# Fitting a nanobody to a strand-rich face of a DUF3617 family protein

The part of the target that this binder covers is mostly strand, edged by loops. Aromatic residues stand close to arginines and acidic residues there, with glycines and a proline between them. A binder therefore meets greasy, flat surface and charge in the same small area. The target is a DUF3617 family protein from Alphaproteobacteria, and the sequence shown may be one domain of it. The binder is a nanobody, a single antibody domain that makes contact mainly through three loops, CDR1, CDR2 and CDR3.

The structures and binding effects described here were all computed; none was measured.

Target sequence: MFGQLRPGTWGIRERGEDRARRVCLRSERDLVQLRHRGQSCRRIVIEDNASAATIQYSCGGSGYGRTSIRRESPDLVQLRTDGFDGGAPFSFEAEGRRVGDCR

Starting nanobody: QVQLVESVGGLVQPGDSLRLSCAASGPLDNIHSMAWFRQVPGKEREFVSHIDLFGMTAYADSVEGRFTISRDSAKRTVYLQMNTLAPEDTAAYYCAAYAYTYDGGKRGVEVDSWGQGTLVTVSS

The two are predicted to dock like this:
């Protein structure tokens, strides 16, 4: 699935929010670890095919997550992520859309 | 709202082990995860451990390696195995359940319920 996505800057818009956050997509971690950005975490692939992936990851005391991503095109994904960020649980859905190159 | 009932705690000596349980009843179909917290009088509740429906776990640094959270979904019970207890582990221990929320179409997670608390005393 991740090899089917165009690299670049992606806008991630959480469902129910007006604005997107920008993420430079350099690796699959940049879409998987949305609440644990920049952390080196252990991951387990639950499912990974051409159109979808589900990844579990653990960051020790910083928490963990489970992210499901469905690819609609090389520039468009729908994702859901659930977990715990070391202080509170989280659950949200979001749309990711490629908007340009990374700077 | 789910109801949470913790087991009776206890008075133990340093180095001892103790196992707490938290039995959940009521509508569990919207539960995201469960957790243990603890509170020393005069201080804020402190996170201890967290577990989700898939068995993923997290621990506060102060208890990692000594405490283990687990669950028996068939019995709707979450456990906290506390090993190598020290006086600083003395606290009231609380079970919490977190539920999904859908506010204005936005998915989230918030605390659904707390247990009554159970006292664990580790002698000094």
């Amino acid at each position: 699935m991740f090899g089917q996505l165009r690299p670049g800057t992606w806008g991630i818009r959480e469902r129910g929010e007006d604005r997107a956050r920008r993420v430079c997509l350099r690796s699959e971690r940049d879409l998987v670890q949305l609440r644990h950005r920049g952390q080196s975490c252990r991951r387990i692939v639950i499912e990974d095919n051409a159109s979808a992936a589900t990844i579990q990851y653990s960051c020790g005391g910083s928490g963990y997550g489970r992210t499901s991503i469905r690819r609609e095109s090389p520039d468009l994904v729908q994702l859901r992520t659930d977990g715990f960020d070391g202080g509170a649980p989280f659950s949200f859905e979001a749309e990711g859309r490629r908007v340009g190159d990374c700077r | 709202q789910v109801q949470l009932v913790e087991s009776v705690g206890g008075l133990v000596q340093p180095g001892d082990s103790l196992r707490l349980s938290c039995a959940a009843s009521g509508p569990l179909d919207n539960i995201h995860s469960m957790a243990w917290f603890r509170q020393v009088p005069g201080k804020e509740r402190e996170f201890v451990s967290h577990i989700d429906l898939f068995g993923m776990t997290a621990y506060a640094d102060s208890v990692e390696g000594r405490f283990t959270i687990s669950r028996d979904s068939a019995k709707r019970t979450v456990y906290l195995q506390m090993n190598t207890l020290a006086p600083e582990d003395t606290a009231a221990y609380y079970c919490a359940a977190y539920a999904y929320t859908y506010d204005g179409g936005k998915r989230g997670v918030e605390v659904d319920s707390w247990g009554q608390g159970t006292l664990v005393t580790v002698s000094s």

Residues are numbered sequentially along each chain, not by an antibody scheme.

In the starting design, H32 in CDR1 used its side chain to hydrogen-bond the backbone of the target's F90. From CDR2, H50 hydrogen-bonded the target's Y64 and touched F84, D52 and A58 also met Y64, F54 lay against R66, and M56 reached Q56, S58 and Y64. The framework residue F47 rested on F84. In CDR3, Y98 sat on P89, Y100 hydrogen-bonded R80 and touched S91, and V109 covered P89, F90 and S91. K106 formed a salt bridge with the target's E17, while R107 lay along R80, S91 and F92 despite sharing R80's positive charge.

Each design below was compared with the running best, and its mutations were kept only if it became the new running best.

## F54A and R107N

This design combined F54A in CDR2 with R107N in CDR3. The verdict was an impaired binder, by prediction, so neither mutation was kept. F54 had lain against the target's R66, and A54 hardly reached it. R107 had covered R80, S91 and F92, whereas N107 made only faint contact with S91, F92 and E93. The backbone hydrogen bond from D52 to Y64 also disappeared. Both new side chains were smaller, so lost contact area is a plausible reason, though the pair cannot show which mutation mattered more.

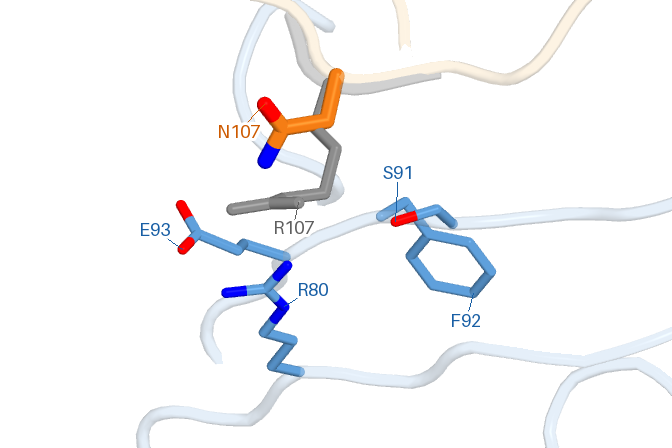
R107N in close-up, with the old side chain in gray, the new one in orange and the target's R80, S91, F92 and E93 in blue. Throughout, dashed lines are the polar contacts of just the one model drawn; the text goes by what most predictions agree on, which may be fewer bonds.

## F54Y and K106R

Here F54Y in CDR2 was paired with K106R in CDR3. In a word, the predicted result was neutral, and the running best stayed in place. Y54 still lay against the target's R66, and R106 kept the salt bridge that K106 had made with E17. Each mutation preserved the main character of its side chain, an aromatic ring in one case and a positive charge in the other, which probably explains why so little changed.

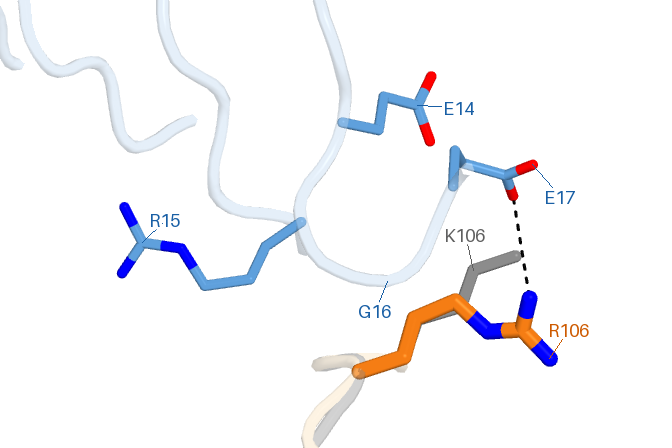
K106R in close-up, beside the target's E14, R15, G16 and E17.

## Y98F

This design carried one mutation, Y98F in CDR3, which removes a hydroxyl group and keeps the ring. Predicted affinity was retained from the running best, which was not replaced. F98 sat on the target's P89 just as Y98 had. Around it, F47 gained contact with G87, and H50 now packed against Y64. The hydroxyl had made no listed contact with the target, so its loss was probably of little consequence.

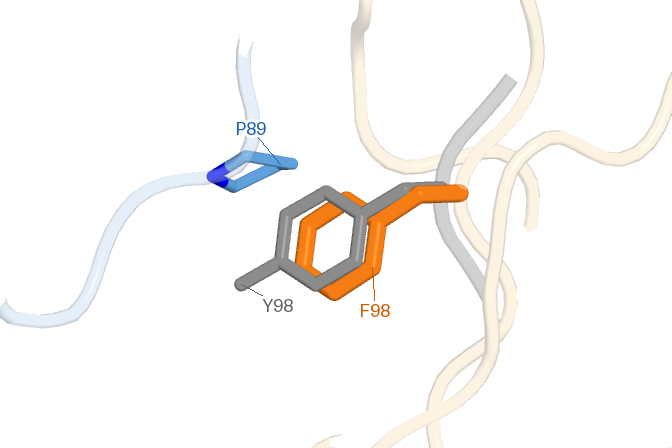
Y98F in close-up, beside the target's P89.

## Y98M and G105W

Two CDR3 mutations came together here, Y98M and G105W. The predicted summary was a severe setback, and both were dropped. Y98 had rested on the target's P89, while G105 had made only slight contact with R15. The model did not settle on a trustworthy way for this variant to bind, so there are no new contacts to interpret. Methionine lacks tyrosine's aromatic ring and tryptophan is far bulkier than glycine; either change could have contributed.

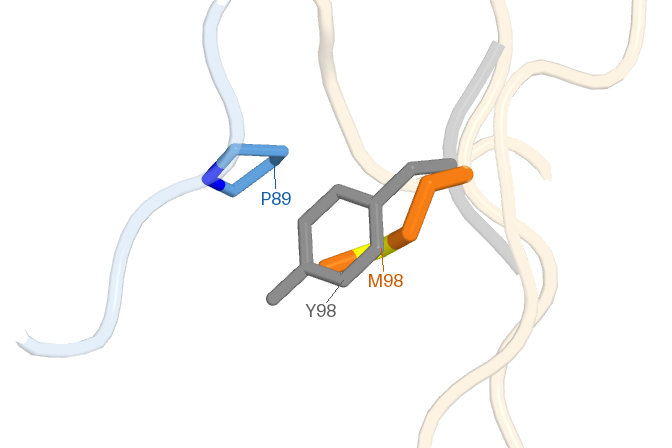
Y98M in close-up, beside the target's P89.

## Y98V and R107W

This design joined Y98V to R107W, both in CDR3. Predicted binding suffered badly, and the running best was unchanged. Before the mutations, Y98 covered the target's P89 and R107 lay along R80, S91 and F92. Afterwards, no binding arrangement could be relied on. Valine removed a ring and tryptophan removed a positive charge, so both losses are suspects, and this pair cannot separate them.

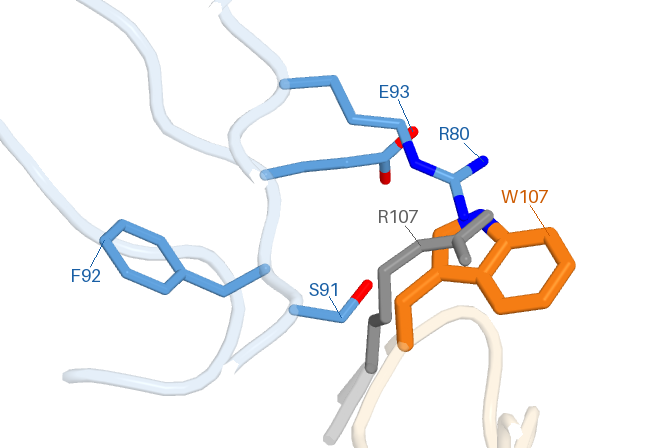
R107W in close-up, beside the target's R80, S91, F92 and E93.

## S33G and Y100W

S33G in CDR1 was combined with Y100W in CDR3. The result was likely a much poorer binder than the running best, and neither mutation went forward. S33 had only grazed the target's P89, but Y100 had hydrogen-bonded R80 and touched S91. The variant's placement on the target was too uncertain to read. Tryptophan keeps an aromatic ring but is larger and lacks tyrosine's hydroxyl, which may have counted against it.

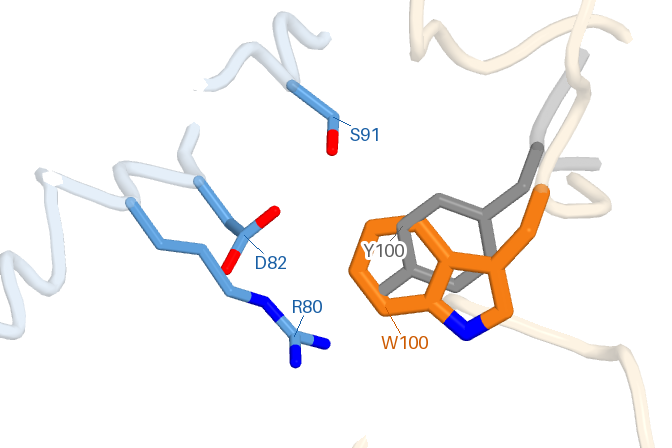
Y100W in close-up, beside the target's R80, D82 and S91.

## Y100F and R107E

This CDR3 pair was Y100F with R107E. The verdict was a badly impaired binder, again by prediction, and the running best stood. Y100 had hydrogen-bonded the target's R80, which phenylalanine cannot do through its side chain. R107 had sat near that same arginine, so a glutamate might have looked like a natural partner for it. Even so, no dependable pose emerged. One possible reason is that the new negative charge also lay near the target's acidic E93.

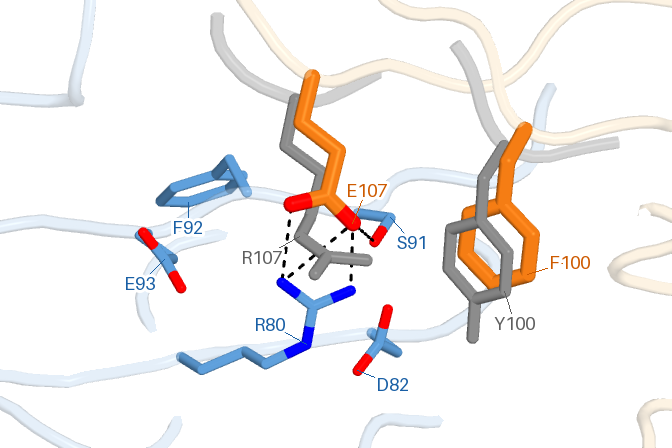
R107E and Y100F in close-up, beside the target's R80, D82, S91, F92 and E93.

## H50T and Y98F

H50T in CDR2 was tested together with Y98F in CDR3. In a word, the predicted result was better, and both mutations were carried forward. H50 had hydrogen-bonded the target's Y64 and touched F84; T50 kept only the F84 contact. F98 now reached F84 as well as P89, and F47 gained G87. Against that, the backbone hydrogen bond from D52 to Y64 was lost, as was A58's contact with F84. Y98F alone had been neutral, which points to H50T or to the combination. The contact changes are mixed and do not settle the reason, though the smaller threonine may simply have fitted better.

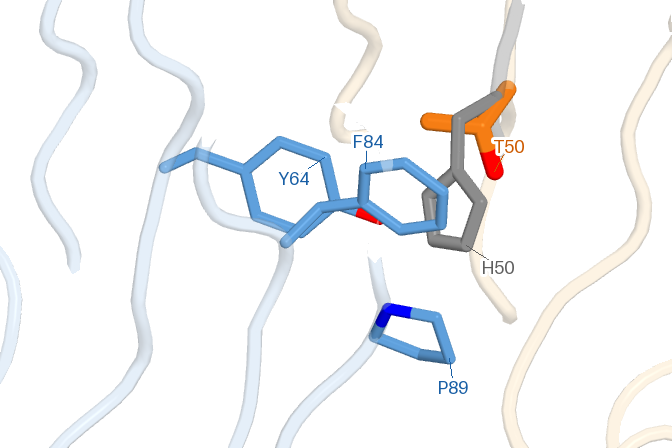
H50T in close-up, beside the target's Y64, F84 and P89.

## H32Y and M34I

This design added two CDR1 mutations, H32Y and M34I. Predicted affinity improved over the running best, so both were kept. In the running best, H32 had hydrogen-bonded the backbone of the target's G83 and F90 and touched G83 and P89. Y32 kept the bond to G83 and spread over D82, F84 and P89. Position 34 had no steady contact with the target before or after. Elsewhere, S33 now met F84, D52 hydrogen-bonded Y64, and Y100 hydrogen-bonded D82. The larger aromatic ring at position 32 suits a greasy patch and is a reasonable explanation, but a contribution from M34I cannot be excluded.

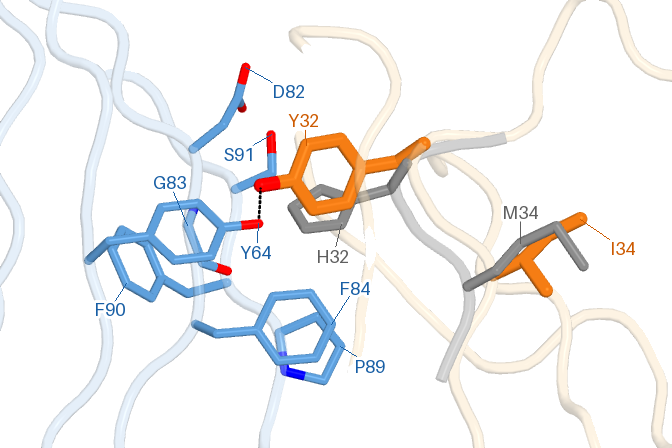
H32Y and M34I in close-up, beside the target's Y64, D82, G83, F84, P89, F90 and S91.

## F54Q

Only F54Q, in CDR2, was changed here. The predicted summary was a large setback, and F54 was retained. The phenylalanine had lain against the target's R66, while Q54 made only marginal contact with it. Y32 gained a contact with G83, but F47 lost F84 and Y100 lost its hydrogen bond to D82. Glutamine is polar and has no ring, so it probably could not replace the broad, flat contact that phenylalanine offered the arginine.

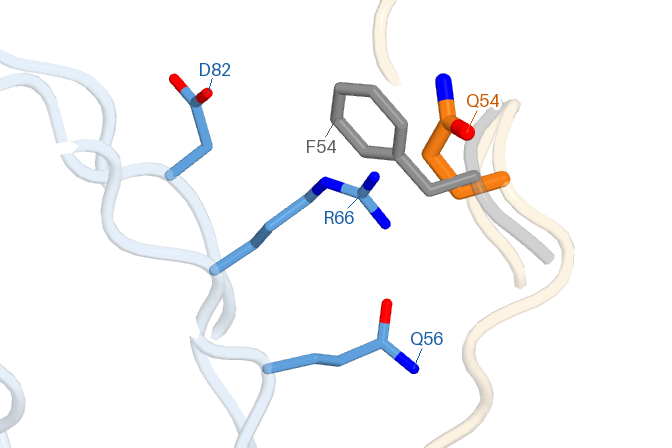
F54Q in close-up, beside the target's Q56, R66 and D82.

## Y100N

This was another single mutation, Y100N in CDR3. Predicted binding suffered heavily, and Y100 stayed. The tyrosine had hydrogen-bonded the target's D82 and packed against D82 and S91; N100 only grazed S91. R107 gained a salt bridge with E93, yet that did not rescue the design. Asparagine is polar but much smaller and has no ring, so the lost contact was probably too much to make up.

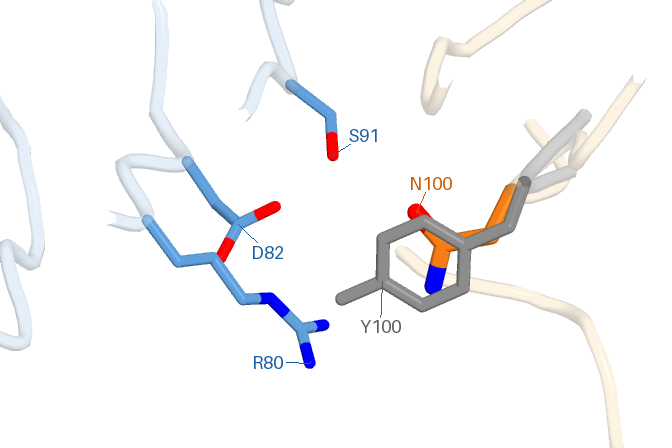
Y100N in close-up, beside the target's R80, D82 and S91.

## A58S and R107F

A58S in CDR2 was paired with R107F in CDR3. The result was likely a far poorer binder than the running best, which remained unchanged. A58 had touched the target's Y64. R107 had been busier, with a salt bridge to D82, a hydrogen bond to S91 and contacts along R80, S91, F92 and E93. The variant gave no binding pose that could be trusted. Phenylalanine cannot supply arginine's positive charge, which may have hurt, but the effect of A58S was not isolated.

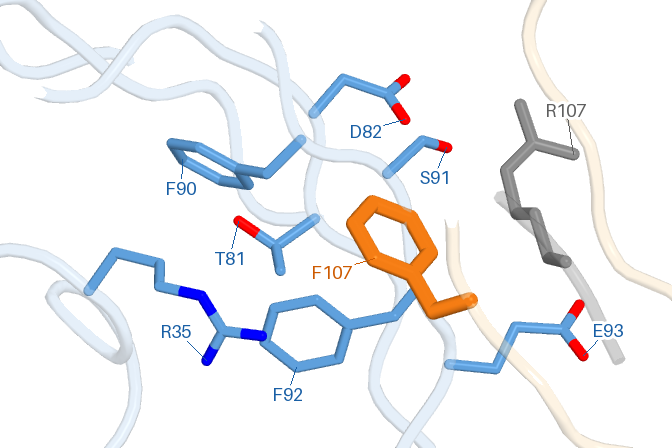
R107F, with the variant laid onto the earlier design's pose, beside the target's R35, T81, D82, F90, S91, F92 and E93.

## D52N and M56D

Two CDR2 mutations were made here, D52N and M56D. The verdict was a heavily impaired binder, as predicted by the model, and neither was kept. Their own contacts looked sound: N52 still hydrogen-bonded and touched the target's Y64, and D56 kept contact with Q56 and Y64 while adding a hydrogen bond to Q56. The visible loss was elsewhere, in Y100's hydrogen bond to D82. These contacts do not explain so large a drop, although swapping greasy methionine for a charged residue may have carried a cost.

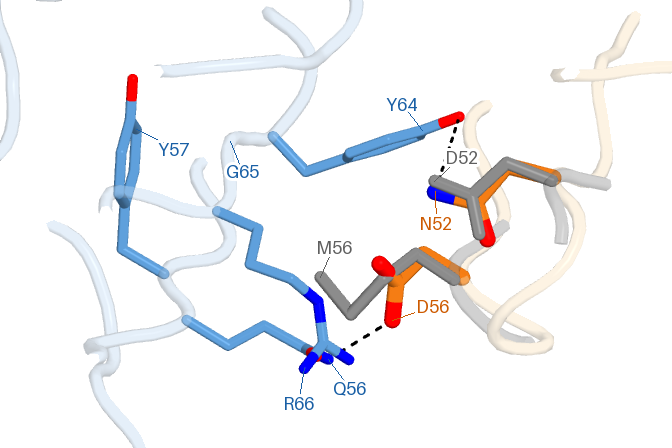
M56D and D52N in close-up, beside the target's Q56, Y57, Y64, G65 and R66.

## M56S and Y59T

M56S was joined by Y59T, also in CDR2. In a word, the predicted result was much worse, and the running best held. S56 gained a hydrogen bond to the target's Q56 and still touched Y64, but no longer packed against Q56. Position 59 made only slight contact with G61 both before and after. F47 also lost its contact with F84. Serine is smaller and more polar than methionine, so lost greasy surface is a likely factor, with Y59T's share unknown.

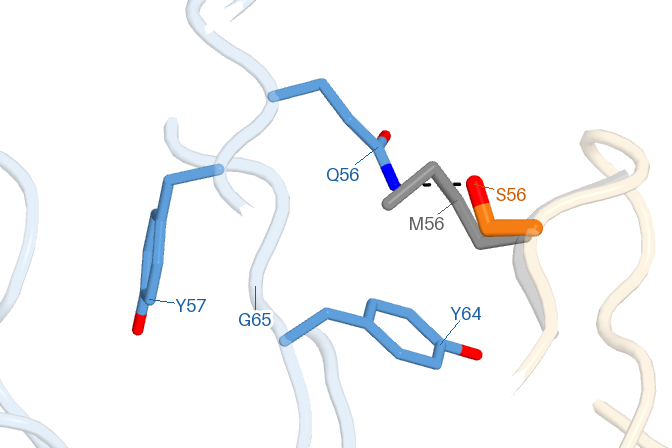
M56S in close-up, beside the target's Q56, Y57, Y64 and G65.

## V109I

V109I, in CDR3, was the only change. Predicted affinity was retained from the running best, so valine stayed in place. V109 had covered the target's P89 and S91; I109 covered both and reached F90 too. The two side chains are similarly greasy and differ little in size, which probably explains the even result. The extra contact brought no clear predicted benefit.

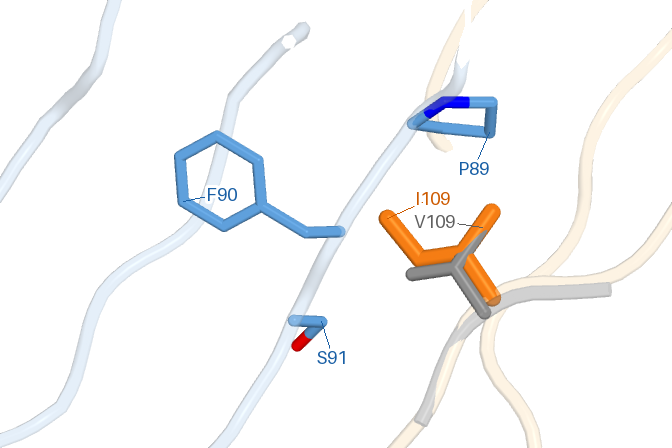
V109I in close-up, beside the target's P89, F90 and S91.

## D52N and F54Y

This design combined D52N with F54Y in CDR2. The predicted summary was a large setback, and both were dropped. N52 still touched the target's Y64 but lost the hydrogen bond D52 had made to it. Y54 lay against R66 as F54 had. Y32 and S33 both lost contact with F84. F54Y had been tolerated earlier beside K106R, in a different background, so suspicion falls on D52N and its loss of negative charge, without proof.

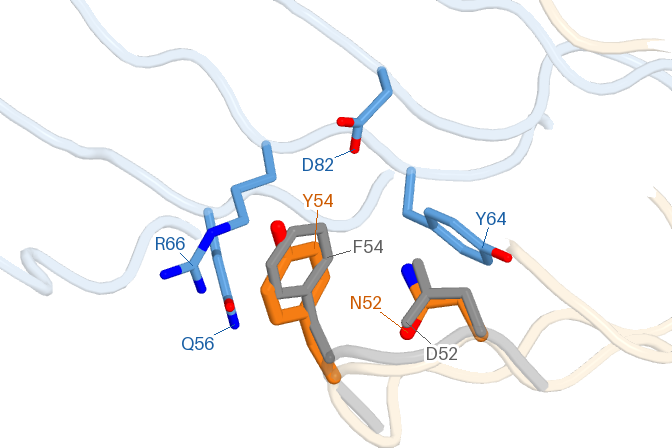
F54Y and D52N in close-up, beside the target's Q56, Y64, R66 and D82.

## G105W and R107K

Two CDR3 mutations were combined, G105W and R107K. Predicted binding suffered, and the running best did not change. W105 gained nothing for its size, making the same slight contact with the target's R15 as glycine had. K107 kept the salt bridge to D82 and the hydrogen bond to S91 but no longer packed against R80, F92 or E93. Y32 and S33 also lost F84. Lysine preserves the charge but offers less surface than arginine, which may be part of the reason.

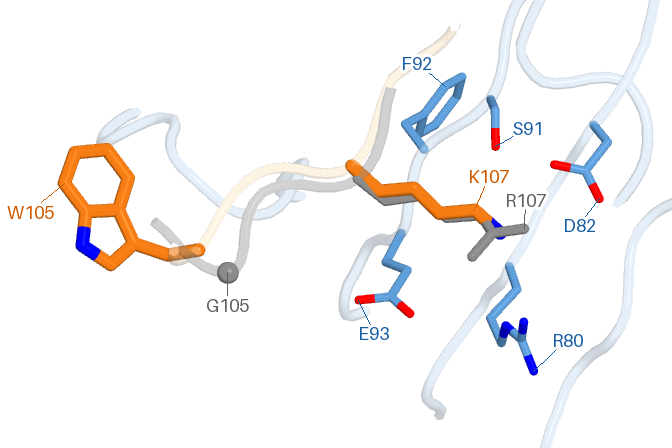
R107K and G105W in close-up, beside the target's R80, D82, S91, F92 and E93.

## Y32A and Y100F

Y32A in CDR1 was paired with Y100F in CDR3. The result was likely a poorer binder than the running best, and both tyrosines were retained. Y32 had covered the target's D82, F84 and P89 and hydrogen-bonded the backbone of G83; A32 had no steady contact at all. F100 still packed against D82 and S91 but lost the hydrogen bond to D82. S33 also lost F84, and D52 lost its hydrogen bond to Y64. Losing one ring and one hydroxyl fits the decline, but their shares cannot be separated.

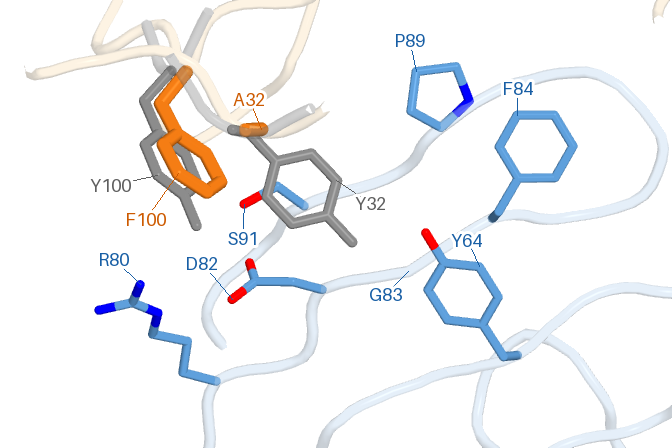
Y100F and Y32A in close-up, beside the target's Y64, R80, D82, G83, F84, P89 and S91.

## A58G

The single mutation here was A58G in CDR2. The verdict was an improved binder, by prediction, and G58 joined the running best. A58 had packed against the target's Y64, while G58 made only slight contact with it. R107 gained a salt bridge with E93, but the same bridge had appeared in the much weaker Y100N design, so it is not a sufficient explanation. Glycine's smaller size may have eased the fit near Y64, though the contacts do not prove it.

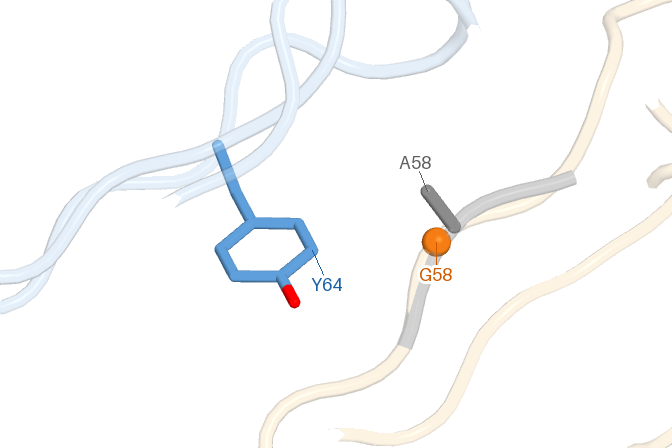
A58G in close-up, beside the target's Y64.

## The overall best design

The A58G design was the overall best. It carried H32Y, M34I, H50T, A58G and Y98F, and was predicted to bind far better than the starting nanobody. Its modelled interface was confident, but whether it really binds is unknown.

Final nanobody: QVQLVESVGGLVQPGDSLRLSCAASGPLDNIYSIAWFRQVPGKEREFVSTIDLFGMTGYADSVEGRFTISRDSAKRTVYLQMNTLAPEDTAAYYCAAFAYTYDGGKRGVEVDSWGQGTLVTVSS

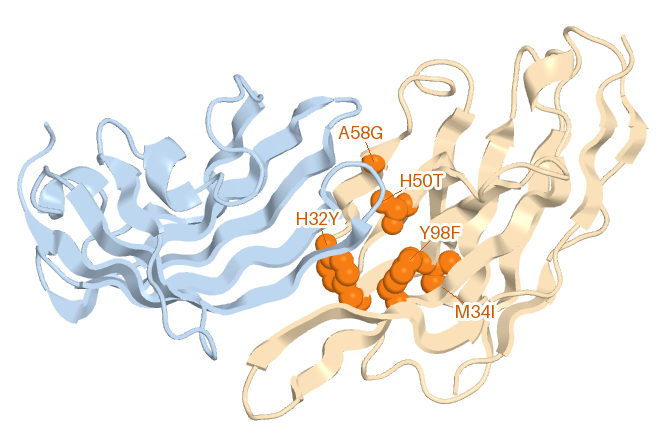
The whole final complex, with the target in pale blue, the binder in pale orange and the side chains that differ from the start shown as orange spheres.

## What this target wants from a binder

The predictions favored aromatic rings where the binder met the target's own greasy and flat surfaces. At position 98, beside P89 and F84, phenylalanine served as well as tyrosine, while the designs with methionine or valine failed, each alongside a second mutation. At position 54, against R66, phenylalanine was favored and tyrosine was tolerated once; glutamine alone was strongly disfavored. Tyrosine at 32 came with an improvement and covered D82 and F84 in the final model.

Position 100 favored tyrosine, which offers both a ring and a hydroxyl for R80 or D82. Asparagine alone was costly there, and every design with phenylalanine or tryptophan also fell, though always with a partner mutation.

Charge mattered at the edge. A positive residue at 106 faced E17, and lysine and arginine both appeared to serve. Arginine was favored at 107, among R80, D82, S91, F92 and E93. All five replacements came in weaker designs, including lysine, which kept the charge, but none was tested alone.

In CDR2, the predictions favored keeping methionine at 56 and aspartate at 52, with the caution that their replacements were always tested in pairs. Small residues suited the neighboring positions: threonine at 50, probably, and glycine at 58, more clearly. At 109, valine and isoleucine were about equal.

The mutations to avoid are those that trim the rings, strip the positive charge from 107 or put polar groups in place of M56. A new hydrogen bond or salt bridge was not enough by itself: several designs gained one and were still predicted to bind far worse.